Antibody variants against an HTH arsR-type domain-containing protein

The target is an HTH arsR-type domain-containing protein, whose residues appear without a prefix: MNDQIIRVTRALNHPIRIQILYYLNDNQKSSVNNLVKQFDVSQPAISRHLRILEEAKLVKSEQVKQERYYSLEDKHVIKILDVLRRHVNEDF

The starting antibody Fv, with heavy (H:) and light (L:) chains each numbered sequentially: VH: QVQLQESGPGLVKPSETLSLTCTVSGFSVTSASIHWVRQAPGKGLEWLGVIWPDRDTLYNTPFTSRLTISVDTSKNQFSLKLSSVTAADTAVYYCARLEAVAFAHWGQGTLVTVSS VL: EIVLTQSPDFQSVTPKEKVTITCRASQSVYLALHWYQQKPDQSPKLLIKHYNELESGIPSRFSGSGSGTDFTLTINSLEAEDAATYYCQQSYGLPRTFGQGTKLEIK

A model of the two together, with the target as the first chain:
Amino acid sequence: MNDQIIRVTRALNHPIRIQILYYLNDNQKSSVNNLVKQFDVSQPAISRHLRILEEAKLVKSEQVKQERYYSLEDKHVIKILDVLRRHVNEDF
Amino acid sequence: QVQLQESGPGLVKPSETLSLTCTVSGFSVTSASIHWVRQAPGKGLEWLGVIWPDRDTLYNTPFTSRLTISVDTSKNQFSLKLSSVTAADTAVYYCARLEAVAFAHWGQGTLVTVSS
Amino acid sequence: EIVLTQSPDFQSVTPKEKVTITCRASQSVYLALHWYQQKPDQSPKLLIKHYNELESGIPSRFSGSGSGTDFTLTINSLEAEDAATYYCQQSYGLPRTFGQGTKLEIK
Repeated sequence: MNDQIIRVTRALNHPIRIQILYYLNDNQKSSVNNLVKQFDVSQPAISRHLRILEEAKLVKSEQVKQERYYSLEDKHVIKILDVLRRHVNEDF
Repeated sequence: QVQLQESGPGLVKPSETLSLTCTVSGFSVTSASIHWVRQAPGKGLEWLGVIWPDRDTLYNTPFTSRLTISVDTSKNQFSLKLSSVTAADTAVYYCARLEAVAFAHWGQGTLVTVSS
Repeated sequence: EIVLTQSPDFQSVTPKEKVTITCRASQSVYLALHWYQQKPDQSPKLLIKHYNELESGIPSRFSGSGSGTDFTLTINSLEAEDAATYYCQQSYGLPRTFGQGTKLEIK
């Protein structure tokens, strides 16, 4: 579906969102407050980034007590980034 | 327009506490973090720590026992205190603010000399 | 702690030549590598963020490349005002860390 692919590509079109995805891959899951401190970006800005990623089904969330935790939707998320890196020859 | 300005005593005696302020304008101290970085004469940049809007802090490992970073919301100021100073703490001290995760905004720096 | 190692520590260069400075991270920092220029008695100045994004107002002769652990700052056709010390800095990990610096001088 073109709309779903466009939503994914728009969600990936930001360096902080790409870095959030790698961070979640390395750390399994993270709270909003932890991501604020990790990336030193305001809480409203982190929440907006996470909403964009979640709407693109790149991350998922769960509520644990008073905090919302985010993790990668599945293993395909990082594979998409890895294929894009190889395609553009950025590391290399 | 974001501006930062460090101020402090210039000279501090060994074993005493170094105390600095960072006065900011163009943003609220309740909405952004401030980082402190220092540079000894002729040396590189050394990250000291950060204070976040919720007043939580993180200090670089060598400074965890001596460093205190704080904020005064009524004065729109951040503060740094470094206790038990030695000559090794002689440096230019900067406060800096991130923009999109990079340090885009720096104060002019203030030199602190530790000498008897 | 993520250690950044720059190379070279010092370079004496001729105007109009190409200059390359490298920064190697002890672990992947992905895109979170930034470059600063510092002239004597001045605050650091952001040149490049996110490894290859030129900051507004920085001349196009500056460029950045790399990813992961190996990054490069390039100055195409060096100018006299580019004599300065250059630092890489990573923002993926806490604490934030800087490279040790690379000093460029004009011959």

Every structure and binding outcome here comes from computational prediction, and none is measured.

The starting design is our first reference. In it, H:W52 rests against K37 and hydrogen-bonds to D40, while L:Y92 lies against Y23, hydrogen-bonds to D26 and uses its backbone to bond with Q38. Does a variant with H:W52D and L:Y92W bind less well?

Result: Yes, it is predicted to bind far less well, and the reference stays. No reliable pose emerges. Aspartate may repel D40, or tryptophan may crowd its site, but the pair leaves the cause open.

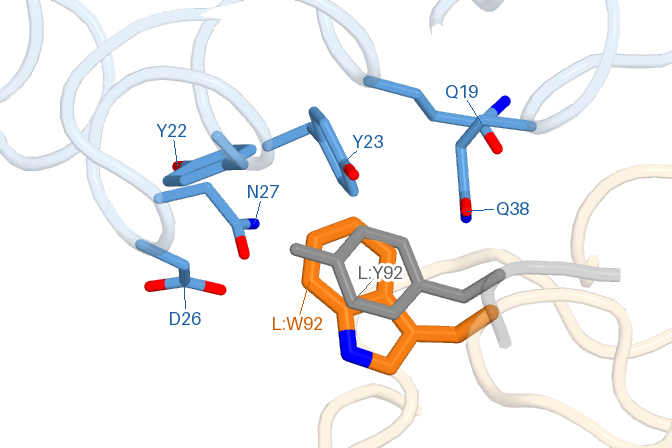
L:Y92W overlaid on the reference pose near Y23, D26 and Q38, with the old side chain gray, the new one orange and target residues blue. Throughout, dashed lines are the polar contacts of just the one model drawn; the text goes by what most predictions agree on, which may be fewer bonds.

L:R96 hydrogen-bonds to the backbone of Q38. Does binding drop with L:R96Y?

Result: Yes, predicted binding drops sharply, so arginine stays. The antibody cannot be placed confidently. Tyrosine probably cannot reproduce the reach and positive charge that suit arginine to a backbone carbonyl.

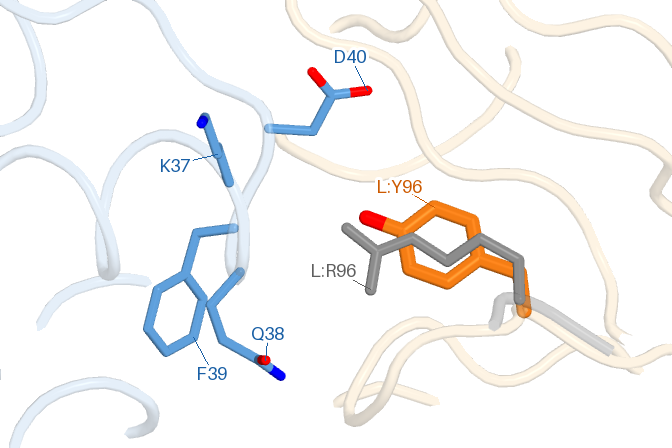
L:R96Y beside K37, Q38, F39 and D40.

H:S33 hydrogen-bonds to D40, and L:Y92 contacts Y23, D26 and Q38. Is a variant with H:S33R and L:Y92L expected to keep, gain or lose binding?

Result: It is expected to lose a great deal, and both mutations are dropped. Without a trustworthy pose, we can only guess: arginine may be too bulky, leucine may fit poorly, or both.

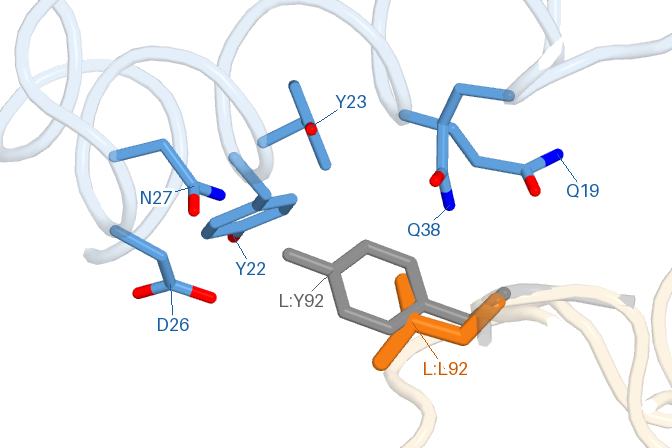
L:Y92L overlaid on the reference pose near Y23, D26 and Q38.

L:Y30 leans on Y22 and hydrogen-bonds to D26, while L:L94 only grazes K37 and Q38. Does combining L:Y30V and L:L94Y gain or lose affinity?

Result: Neither; predicted affinity is about the same, and the reference stands. L:V30 keeps the Y22 contact without the D26 bond, and L:Y94 bonds to the K37 backbone and packs against Q38. Elsewhere, H:W52 loses its bond to D40, L:L31 its packing with Q19, and L:Y92 its packing with Y23. Gains and losses may cancel.

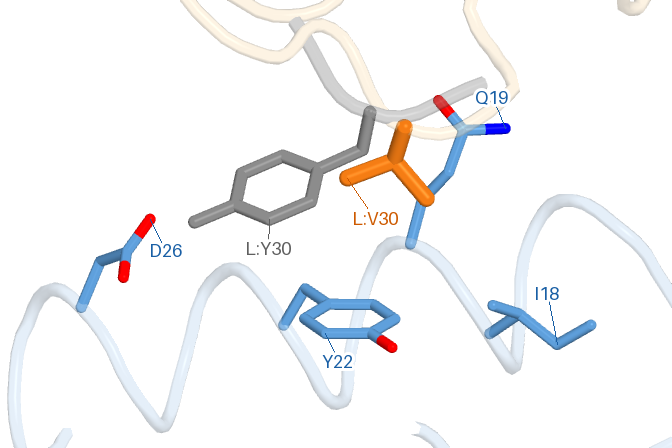
L:Y30V near Y22 and D26.

L:Y92I changes only the tyrosine that meets Y23, D26 and Q38. Does this variant bind less well than the reference?

Result: Yes, far less well in the prediction, and it is set aside. There is no dependable pose to inspect. Isoleucine branches right beside the backbone, which might disturb the bond to Q38 or the fit against Y23.

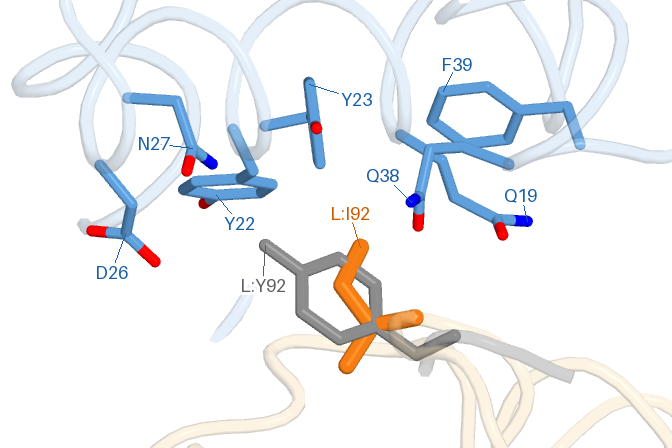
L:Y92I among Y23, D26, Q38 and F39.

L:Y92M replaces the same tyrosine with methionine. Does binding drop?

Result: No, modelled binding holds about steady, and the reference is unchanged. Methionine retains the Y23 packing and the backbone bond to Q38, but not the D26 bond. L:S67 gains a hydrogen bond to N89, while L:L31 stops packing against Q19. A flexible, unbranched chain apparently fits where isoleucine does not, and the tyrosine hydroxyl looks dispensable.

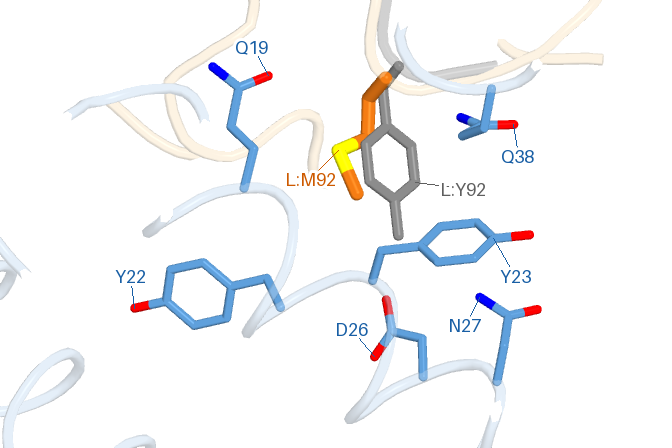
L:Y92M near Y23, D26 and Q38.

H:S33D alters the serine that hydrogen-bonds to D40. Should we expect it to keep, gain or lose binding?

Result: A large loss is expected, so serine remains. No convincing pose is found. The likely problem is that a hydrogen-bond donor gives way to a negative charge beside the negative D40.

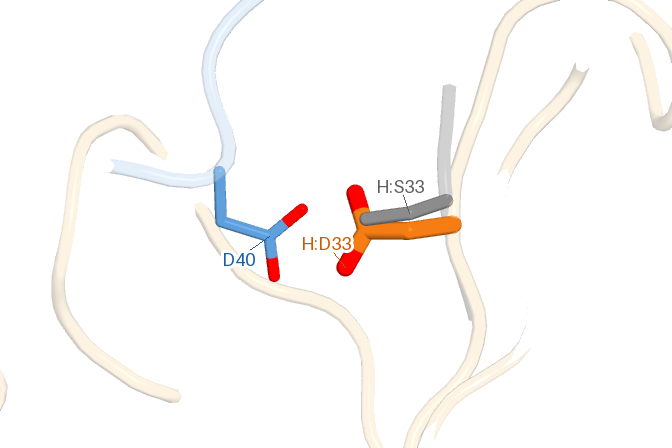
H:S33D next to D40.

H:A100 only brushes I16. Does H:A100E gain or lose affinity?

Result: It gains predicted affinity and becomes the reference. Glutamate makes only glancing contact with H14, I16 and V41, and H:W52 loses its bond to D40. These contacts do not explain the gain.

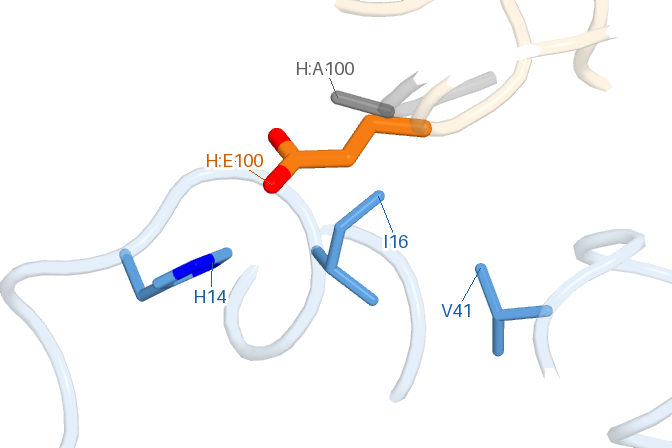
H:A100E near H14, I16 and V41.

H:D54 forms a salt bridge with K37, and L:E53 just reaches P15. Does a variant with H:D54N and L:E53K bind less well?

Result: No, it is predicted to bind about as well, and neither mutation is kept. H:N54 merely skims N33 and K37, and L:K53 has no consistent target contact. H:D56 picks up packing against K37, so this second aspartate may cover for the missing salt bridge.

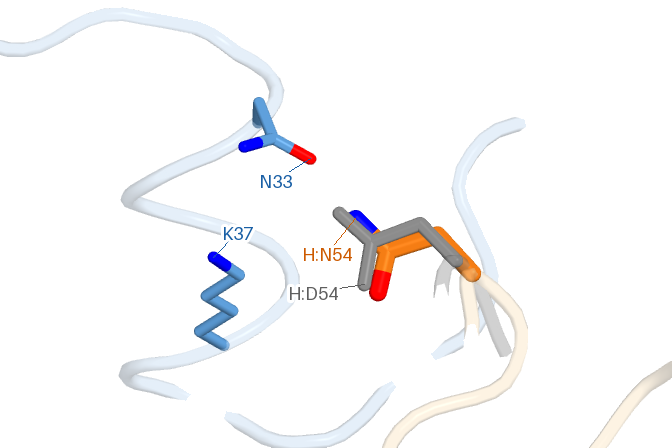
H:D54N beside N33 and K37.

L:G93 makes faint contact with Q38. Does binding drop with L:G93K?

Result: No, computed binding stays roughly level, and the reference keeps glycine. Lysine touches Q38 just as faintly, suggesting that the added side chain finds no useful partner.

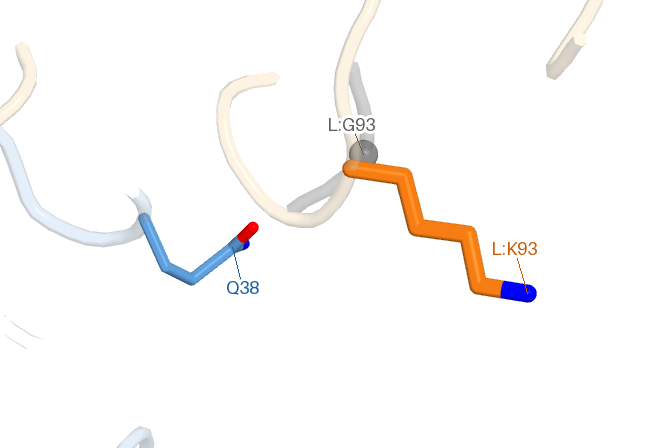
L:G93K next to Q38.

H:L98 packs against D40, while L:S28 has no stable contact with the target. Is a variant with H:L98M and L:S28D expected to keep, gain or lose binding?

Result: It is expected to gain, and both mutations enter the reference. H:M98 still sits against D40 and L:D28 forms a salt bridge with R85, although H:V101 loses its packing with I16. The charge pair or a better methionine fit could be responsible, and this variant cannot separate them.

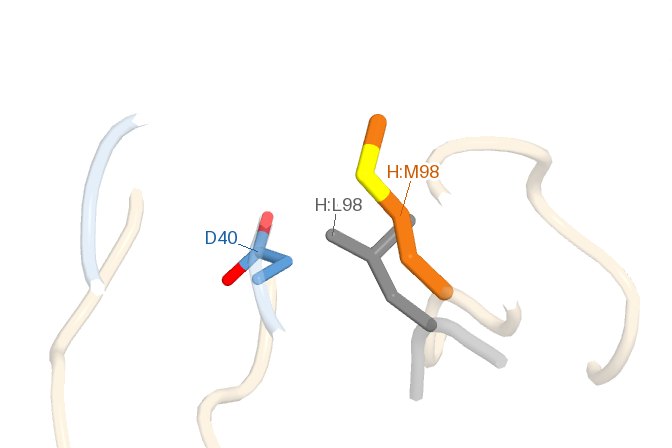
H:L98M beside D40.

H:V101 now rests against F39. Does H:V101S gain or lose affinity?

Result: It gains affinity in the prediction and is carried forward. Serine hydrogen-bonds to the F39 backbone through both its side chain and its own backbone, and L:R96 adds a bond to the K37 backbone. A small polar residue probably lets the loop settle against the target's main chain.

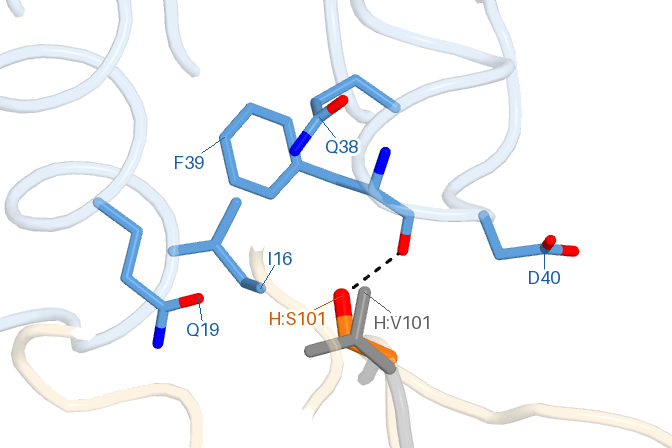
H:V101S near Q38, F39 and D40.

In this reference, H:W52 lies against K37. Does the H:W52Y variant bind less well?

Result: No, modelled binding is much the same, and tryptophan stays. Tyrosine preserves the packing and adds a hydrogen bond to the K37 backbone. Either aromatic ring seems able to support the lysine.

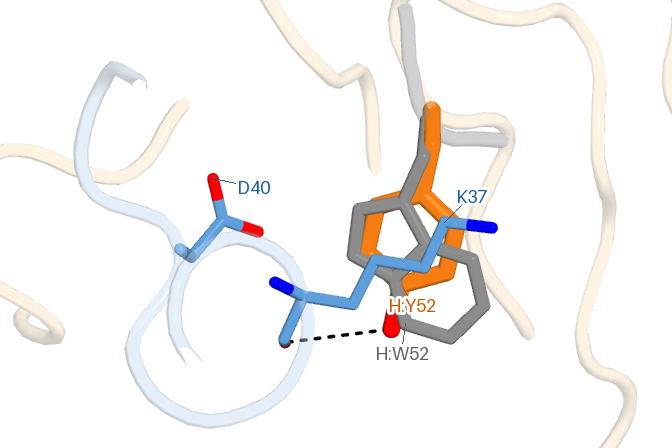
H:W52Y beside K37 and D40.

H:D56 forms a salt bridge with K37, as L:D28 does with R85. Does binding drop with H:D56E and L:D28S together?

Result: No, predicted binding holds about steady, and the reference stands. H:E56 keeps the bridge and adds packing against K37. L:S28 hardly reaches R85, and L:Y30 loses its packing there too. Either the R85 contacts matter little or the glutamate compensates.

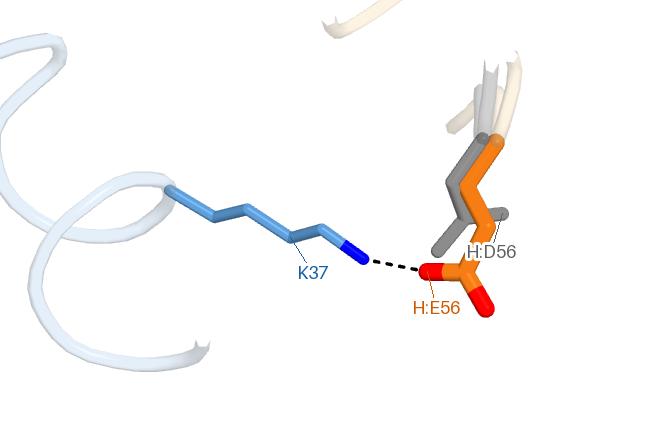
H:D56E next to K37.

L:L94 is still in only light contact with K37 and Q38. Should L:L94Y alone keep, gain or lose binding?

Result: It is expected to keep about the same binding and is not adopted. Tyrosine bonds to the K37 backbone while L:R96 loses its own bond there, so one donor may simply replace another.

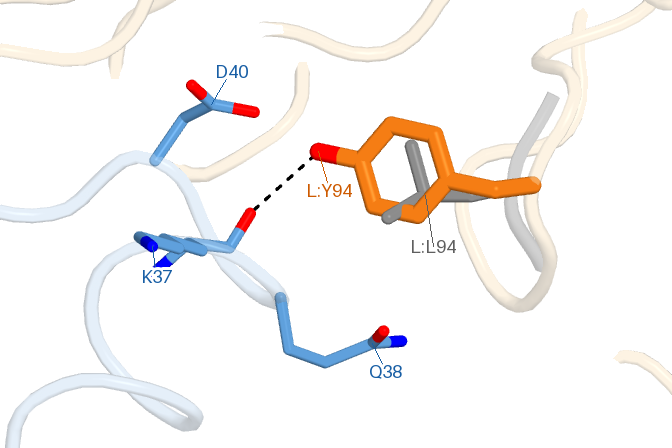
L:L94Y near K37, Q38 and D40.

L:L31 nestles against P15, I18 and Q19. Does L:L31M gain or lose affinity?

Result: Neither; computed affinity is essentially unchanged, and leucine stays. Methionine packs only against I18. L:Y30 loses its D26 bond but bonds to Q19 through its backbone, and L:Y92 gains a bond to the Y23 backbone, plausibly balancing the lost packing.

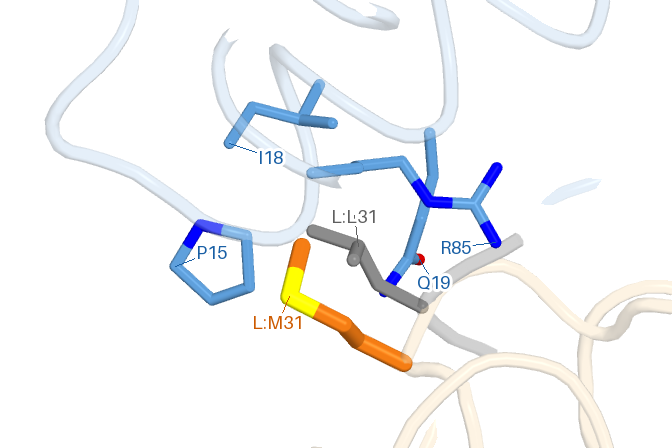
L:L31M among P15, I18, Q19 and R85.

The best design overall carries H:L98M, H:A100E, H:V101S and L:S28D. It has a confidently modelled interface and is predicted to bind far better than the start.

Its sequence: VH: QVQLQESGPGLVKPSETLSLTCTVSGFSVTSASIHWVRQAPGKGLEWLGVIWPDRDTLYNTPFTSRLTISVDTSKNQFSLKLSSVTAADTAVYYCARMEESAFAHWGQGTLVTVSS VL: EIVLTQSPDFQSVTPKEKVTITCRASQDVYLALHWYQQKPDQSPKLLIKHYNELESGIPSRFSGSGSGTDFTLTINSLEAEDAATYYCQQSYGLPRTFGQGTKLEIK

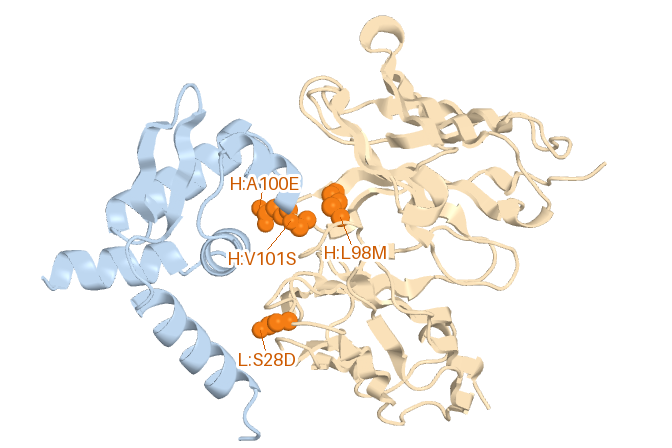
The final complex, with the target pale blue, the binder pale orange and side chains that differ from the start as orange spheres.

The predictions favor a binder that grips the target from K37 to D40, where a helix runs into a loop. Backbone hydrogen bonds there come from arginine at L:96 and a small polar serine at H:101. D40 takes hydrogen bonds from H:S33 and H:H35, with H:M98 packed alongside. K37 suits an aromatic ring at H:52 and nearby acid at H:54 and H:56, though one acid may suffice. Glutamate is favored over alanine at H:100, near I16, for unclear reasons.

Along the helix from P15 to D26, the predictions favor hydrophobic packing from L:30, L:31 and L:92. The first two allow some variation, while L:92 accepts tyrosine or methionine. The salt bridge from L:D28 to R85 may be optional. The choices most clearly predicted to hurt, and so to avoid, are aspartate at H:33, isoleucine at L:92 and tyrosine at L:96.